# Mutating an antibody against a Ner DNA-binding domain

A tryptophan in a loop marks the site studied here on the target, a Ner winged helix-turn-helix DNA-binding domain-containing protein. The binder is an antibody Fv, numbered sequentially along each chain.

Target: MDRANCPGWTVTEIKAALESEGWSCRQLSFSRGYASNAVQTALHRPYPLVEKIIAEVIGVSAFEIWPERYGKDGKPNRKAGRRSNKRSV

Starting design: VH: QVQLQQSGGGLVQPGGSMKIFCAASGFEFDLKDLDWVRQSPEKGLEWVAEINNKVLDYETYYAESVKGRFTITRDDSKSRMSLQMNSLRAEDTGIYYCSGEDFARRYWGQGTTVTVSS VL: DIQLTQTPLSLPVSLGDQASISCRSSQSLVLSNGENLLHWYLQKPGQSPKLLIYKASNLASGVPDRFSGSGSGTDFTLKISSVEAEDLGVYFCSQEFKRLTFGGGTKLEIK

Structure prediction before any mutation:
Amino acid sequence: MDRANCPGWTVTEIKAALESEGWSCRQLSFSRGYASNAVQTALHRPYPLVEKIIAEVIGVSAFEIWPERYGKDGKPNRKAGRRSNKRSV
Amino acid sequence: QVQLQQSGGGLVQPGGSMKIFCAASGFEFDLKDLDWVRQSPEKGLEWVAEINNKVLDYETYYAESVKGRFTITRDDSKSRMSLQMNSLRAEDTGIYYCSGEDFARRYWGQGTTVTVSS
Amino acid sequence: DIQLTQTPLSLPVSLGDQASISCRSSQSLVLSNGENLLHWYLQKPGQSPKLLIYKASNLASGVPDRFSGSGSGTDFTLKISSVEAEDLGVYFCSQEFKRLTFGGGTKLEIK
């Protein structure tokens, strides 16, 4: 109901917010121990661990950015298929 | 563990064509962007081409020296990447590596030699 | 594209010597968090490149501590405190701050 009035953020808005914080998608991905495309992939497909990183940098909740990806309990609506935990190089 | 296994290659005449392959295991192939990097004594390591994952619409990018002659493709169902090389020139001679990232670490195949000579 | 210039191109050493290899970038590689996105690889004869140092100064897993990296911005250095036979080969710096590029390589060889 309230989602129809708060549709979340567009890809363009998210990228602009990241750039205002000094990050490209590629550089933020590498800074957090992910592959270069991780942040950009998360803009288009559910990727909960990377969504959390993006939300932290922007300073708003992941639910606010992607309301359609989260349930009432604040958890992802579906597992993003991957446990993409950061791994030592 | 990540493994990139290459095949194909060999000797080809100038103006000829060749296709080389890279089969991957040990990572989530469908989520990875993939690259070809070549190595020659004259130019060292040189990035050649990249193909994005499905989420990024399989977009392709090429070094200027190969644009229009080389085509990078992938088949996610087979966890395989390919490089079709047409109109080959002597300066295309080298060792071709497939490469990809798992997290922040870049992995490399074993290399495939392509020799363009009469 | 970001150019990486390595010096020297060839570095003859005796076993046990110190070795120092320089990499200069045409653009700053500093991330917004202050880290430098420059990596060092060793390529032994007949092998693909193997990661030694990531983000200028961090040793990759399994790399002995005789290797170290330093530098910031555009100027980076790889050092080997006491060269061993297994260290011989070609060293490359690389960056992915933008499109992947490599330094020209430094051949570490016995004199």

Initially, the light chain meets target Trp23, Arg26, Gln27 and Phe30, while the heavy chain reaches from target Phe30 to Arg45 and onto the basic tail. Every structure and effect here is computed, without experimental confirmation.

## Heavy N53D

Problem: Is heavy N53D predicted to be beneficial, detrimental or neutral?

Solution: Strongly detrimental. In CDR-H2, Asn53 hydrogen-bonds to target Thr41. Aspartate adds charge and cannot donate that bond, which may matter, but the variant has no reliable modelled placement.

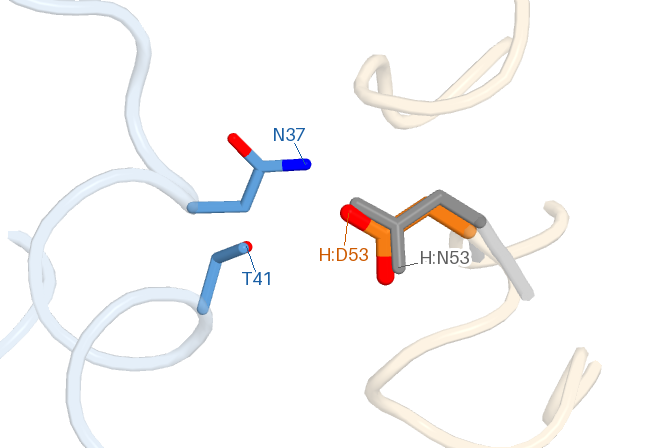
Heavy N53D overlaid on the earlier pose, with the old side chain gray, the new orange, and target Asn37 and Thr41 blue. Throughout, dashed lines are the polar contacts of just the one model drawn; a bond that most other predictions lack is treated as absent in the text.

## Light N33R

Problem: What is your call on light N33R: keep, cut or indifferent?

Solution: Cut; predicted binding worsens sharply. Asn33 in CDR-L1 rests against target Trp23. A long, charged arginine may fit poorly here, though its contacts are uncertain.

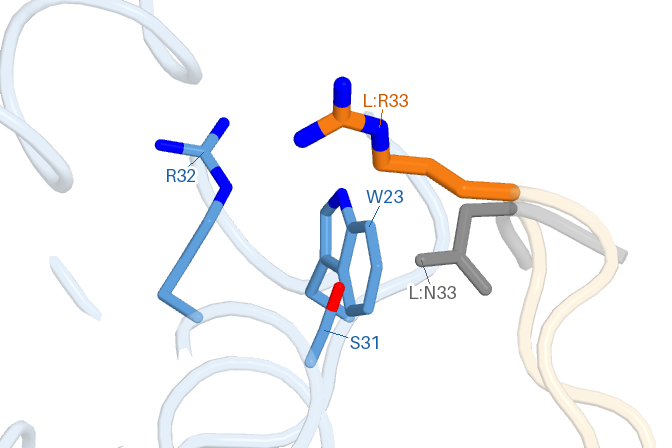
Light N33R with target Trp23, Ser31 and Arg32.

## Heavy L31D/light S32P

Problem: Is heavy L31D/light S32P a poorer predicted binder than the best design so far?

Solution: No, a better one, and both mutations carry forward. Heavy Asp31 in CDR-H1 keeps the backbone hydrogen bond to target Asn37 and trades leucine's contact with target Arg82 for a salt bridge to Arg45. Light Pro32 in CDR-L1 loses serine's hydrogen bond to target Gly22 but lies against Gly22 and Trp23. An acid plausibly suits these arginines, but neither mutation can be credited alone.

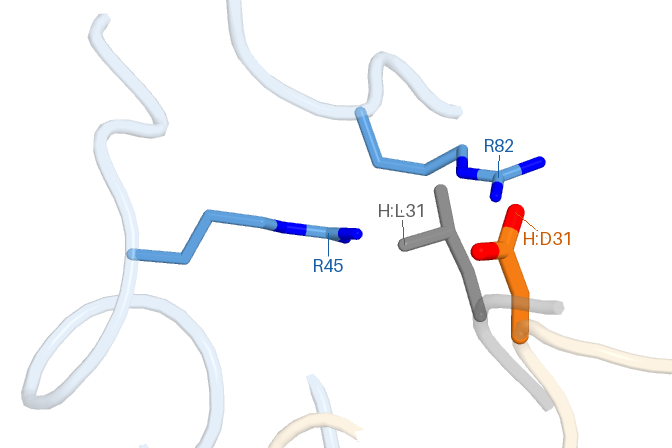
Heavy L31D with target Arg45 and Arg82.

## Heavy L56Y/light F97Y

Problem: How would heavy L56Y/light F97Y change the interaction?

Solution: It is predicted to weaken it greatly. Heavy Leu56 in CDR-H2 contacts target Gln40, and light Phe97 in CDR-L3 contacts target Gln27. Either tyrosine might crowd its partner, but the variant's placement is too uncertain to tell.

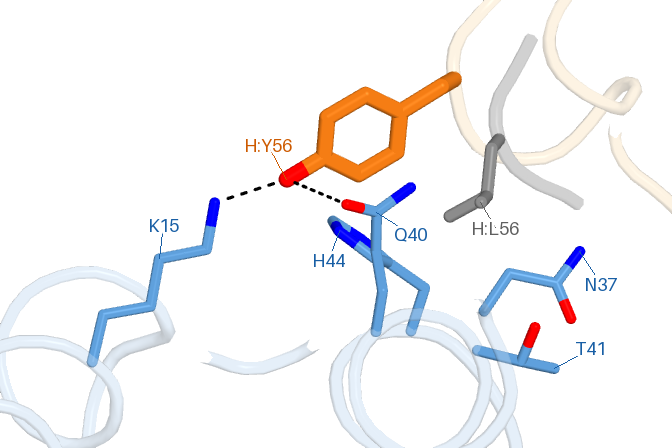
Heavy L56Y with target Asn37, Gln40, Thr41 and His44.

## Light P32Y

Problem: Which prediction fits light P32Y: beneficial, detrimental or neutral?

Solution: Strongly detrimental. Proline sits against target Gly22 and Trp23, whereas tyrosine yields no dependable complex. This position may need a small residue.

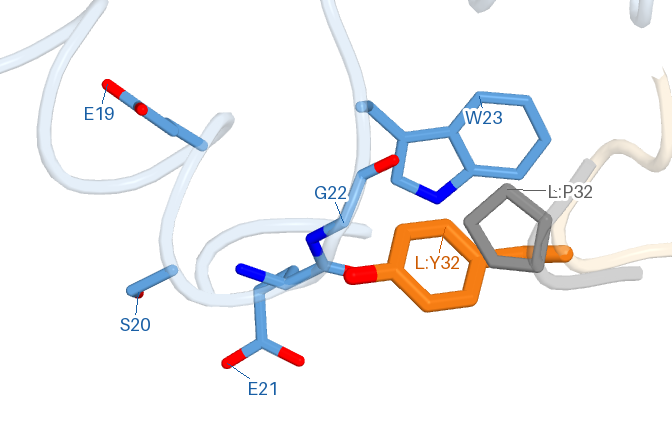
Light P32Y overlaid on the earlier pose, with target Glu21, Gly22 and Trp23.

## Light L37Y

Problem: Keep, cut or indifferent for light L37Y?

Solution: Cut; predicted binding worsens. Both side chains at this CDR-L1 position touch target Gln27 and Phe30. With tyrosine, however, heavy Glu101 leaves Phe30, and hydrogen bonds to the backbone of target Ala35 and Ser31 disappear. The larger ring may displace its neighbours.

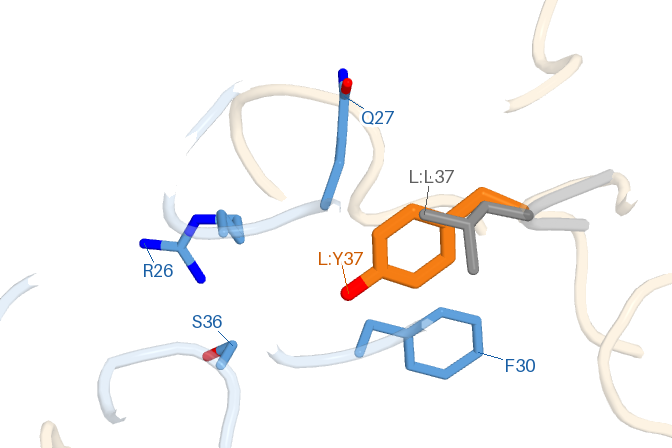
Light L37Y with target Arg26, Gln27 and Phe30.

## Light L31N

Problem: Is light L31N a poorer predicted binder than the best design so far?

Solution: Yes, much poorer. Leu31 in CDR-L1 nestles against target Trp23, Gln27 and Ser31. The variant cannot be placed reliably; polar asparagine probably covers the tryptophan ring less well.

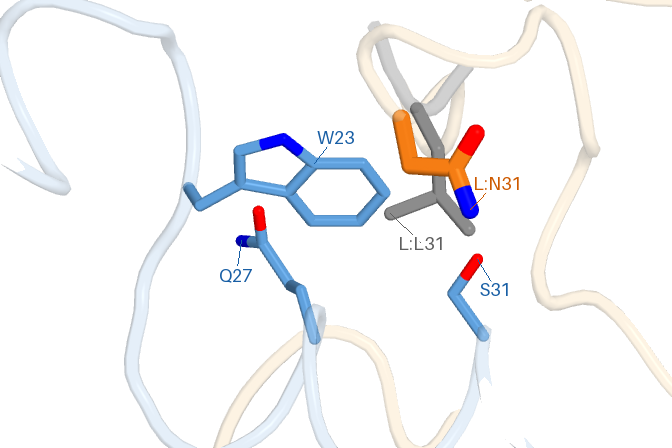
Light L31N with target Trp23, Gln27 and Ser31.

## Heavy N53Q

Problem: How would heavy N53Q change the interaction?

Solution: It is expected to weaken it. In the best design so far, heavy Asn53 only grazes target Asn37 and Thr41. Glutamine hydrogen-bonds to Thr41, but heavy Val55 loses contact with that residue. The extra length may cost more in packing than the bond returns.

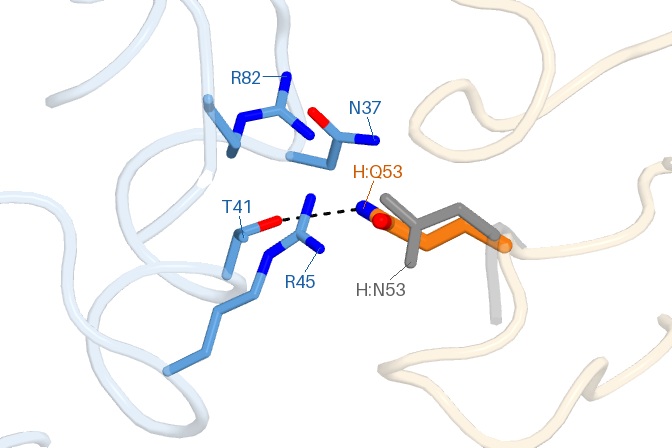
Heavy N53Q with target Asn37, Thr41 and Arg45.

## Heavy K32N

Problem: Is heavy K32N predicted to be beneficial, detrimental or neutral?

Solution: Beneficial, and it carries forward. This CDR-H1 lysine just brushes target Asn37; asparagine brushes both Asn37 and Arg82. Such faint contacts do not explain the gain, though removing positive charge near a basic surface may help.

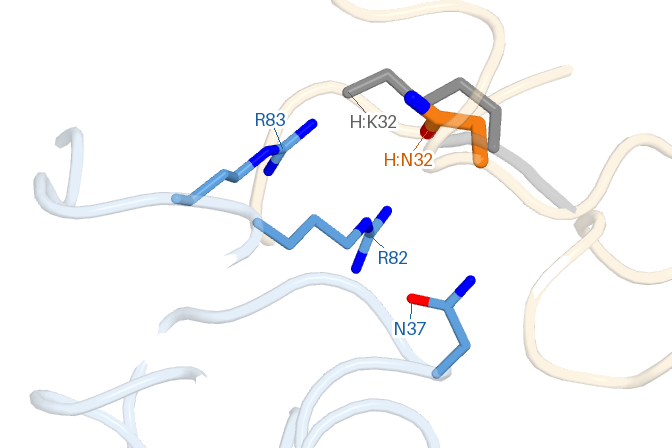
Heavy K32N with target Asn37, Arg82 and Arg83.

## Heavy L56T

Problem: What is your call on heavy L56T: keep, cut or indifferent?

Solution: Cut; predicted binding worsens. Threonine retains leucine's contact with target Gln40, but heavy Asn53 loses the hydrogen bond it has regained with target Thr41. A shorter, more polar side chain may seat CDR-H2 less well.

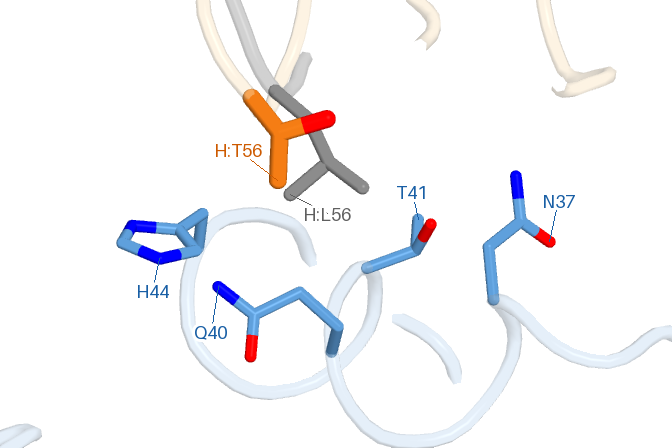
Heavy L56T with target Gln40 and Thr41.

## Heavy D33P

Problem: Is heavy D33P a poorer predicted binder than the best design so far?

Solution: No, a far better one, and it carries forward. In CDR-H1, proline gives up aspartate's hydrogen bond to target Asn37 but still rests against it. Heavy Asn52 now bonds to Asn37, and light Asn33 and Glu35 to target Ser31, while heavy Glu101 loses contact with target Ala35. Proline may stiffen the loop in a shape that seats both chains better.

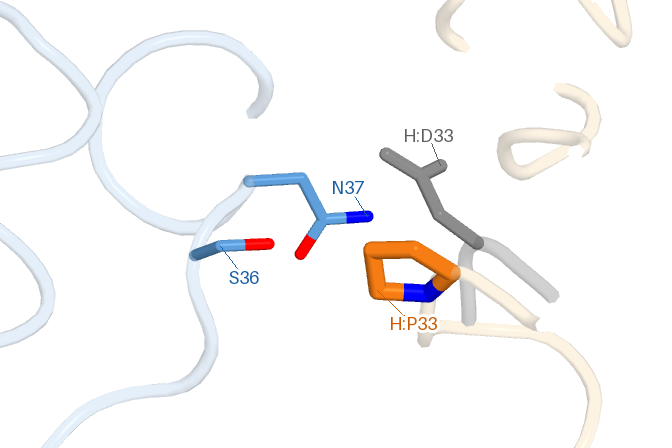
Heavy D33P with target Ser36 and Asn37.

## Heavy E101R/light L37I

Problem: How would heavy E101R/light L37I change the interaction?

Solution: It is predicted to weaken it severely. Glu101 in CDR-H3 hydrogen-bonds to the backbone and side chain of target Ser36; arginine instead leans on target Phe30. Light Ile37 hardly reaches Phe30 and loses leucine's contact with target Gln27. A salt bridge from heavy Asp31 to target Arg82 also goes. Charge reversal is a plausible cause, but the two effects cannot be separated.

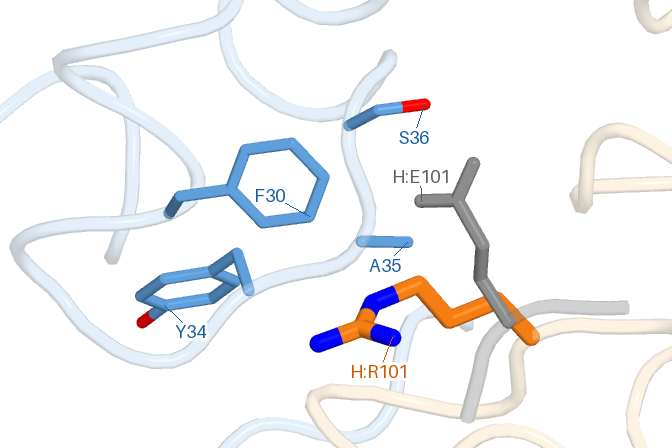
Heavy E101R with target Phe30, Ala35 and Ser36.

## Heavy F103G

Problem: Which prediction fits heavy F103G: beneficial, detrimental or neutral?

Solution: Roughly neutral, so phenylalanine stays. Phe103 in CDR-H3 touches target Gly33, Tyr34 and Arg87 and forms a backbone hydrogen bond with Ala35. Glycine only skims the surface, and heavy Ala104 lets go of target Gly33. New packing by heavy Asn52 on target Asn37 and heavy Glu101 on target Ala35 may compensate.

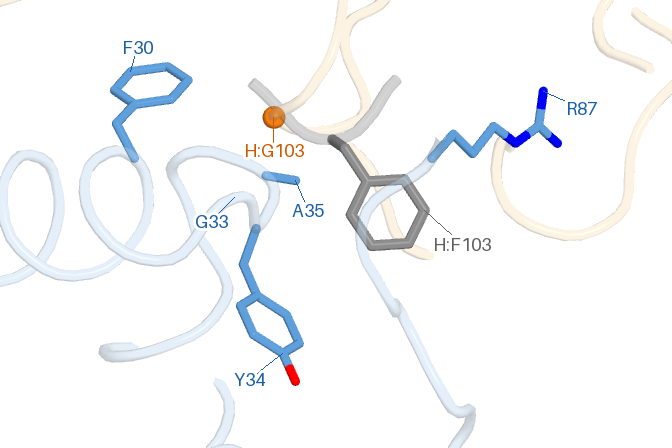
Heavy F103G with target Gly33, Tyr34, Ala35 and Arg87.

## Heavy L56D

Problem: Keep, cut or indifferent for heavy L56D?

Solution: Cut; predicted binding worsens greatly. Unlike leucine, aspartate scarcely meets target Gln40. Heavy Asn53 loses its bond to target Thr41, and heavy Val55 its contact with target His44. Together with threonine's result, this suggests a need for nonpolar packing.

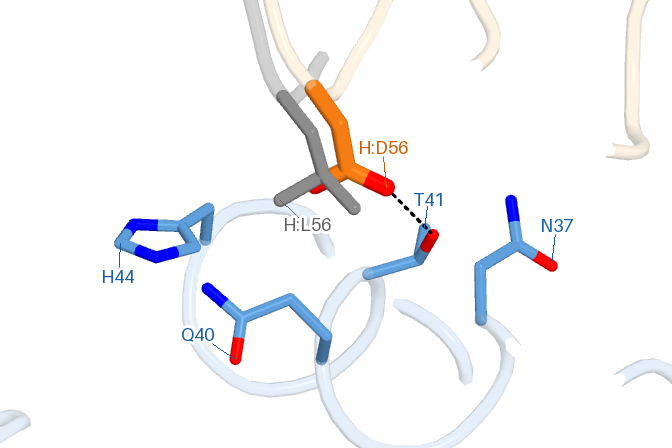
Heavy L56D with target Gln40, Thr41 and His44.

## Light L31W

Problem: Is light L31W a poorer predicted binder than the best design so far?

Solution: Yes, a poorer one. Tryptophan keeps leucine's contacts with target Trp23 and Gln27 and adds Phe30 and Ser31. However, light Asn33 and Glu35 lose their bonds to Ser31, and light Leu37 leaves Gln27, suggesting crowding.

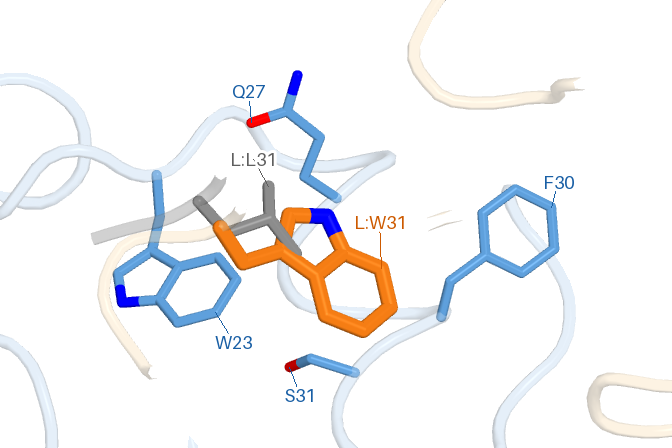
Light L31W with target Trp23, Gln27, Phe30 and Ser31.

## Light L31M

Problem: How would light L31M change the predicted interaction?

Solution: It likely wouldn't change it, so leucine stays. Methionine also covers target Trp23 and Gln27 and adds Ser31, although light Asn33 and Glu35 lose their bonds there. A flexible nonpolar chain of similar size seems tolerated.

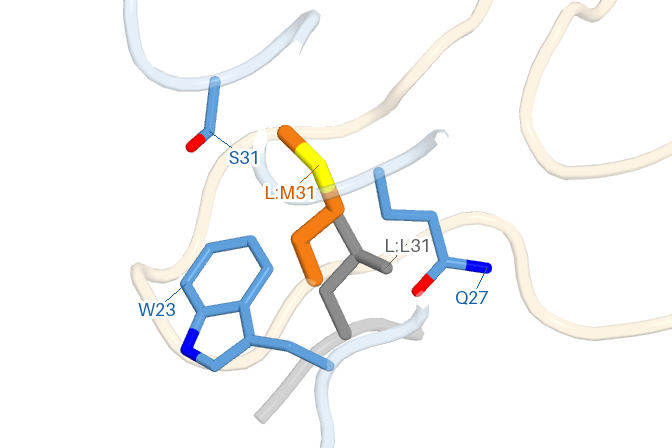
Light L31M with target Trp23, Gln27 and Ser31.

## The final design

The best design overall combines heavy L31D/K32N/D33P with light S32P and is predicted to bind far better than the start.

Final design: VH: QVQLQQSGGGLVQPGGSMKIFCAASGFEFDDNPLDWVRQSPEKGLEWVAEINNKVLDYETYYAESVKGRFTITRDDSKSRMSLQMNSLRAEDTGIYYCSGEDFARRYWGQGTTVTVSS VL: DIQLTQTPLSLPVSLGDQASISCRSSQSLVLPNGENLLHWYLQKPGQSPKLLIYKASNLASGVPDRFSGSGSGTDFTLKISSVEAEDLGVYFCSQEFKRLTFGGGTKLEIK

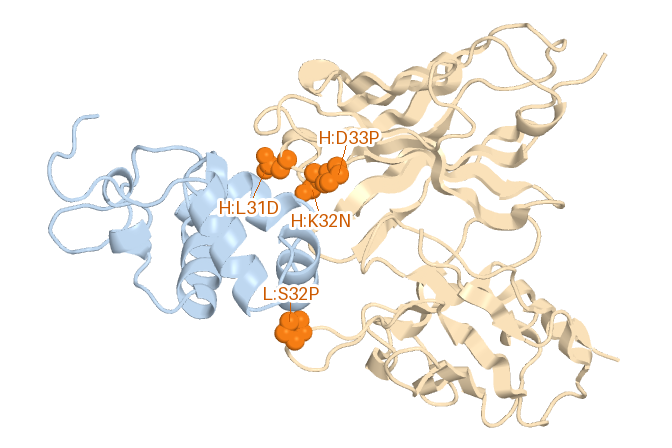
The final complex, with the target pale blue, the binder pale orange and the mutated side chains as orange spheres.

## What this target wants

On the heavy chain, the predictions favor aspartate at 31 facing target Arg45 and Arg82 (tested only alongside light S32P), neutral asparagine at 32, and proline at 33 against target Asn37. They also favor a short amide at heavy 53 for target Thr41, leucine at heavy 56 for target Gln40, and probably glutamate at heavy 101 for target Ser36. The ring of heavy Phe103 appears dispensable.

On the light chain, they favor a medium-sized nonpolar residue at 31, a small one at 32 and asparagine at 33, all around target Trp23. Light Leu37 suits target Gln27 and Phe30. Light Glu96 keeps a modelled salt bridge to target Arg26, though no mutation tests it.

The predictions disfavor acids at heavy 53 and 56, asparagine at light 31, and bulky replacements in CDR-L1. An added contact can come with weaker predicted binding when neighbouring residues lose theirs.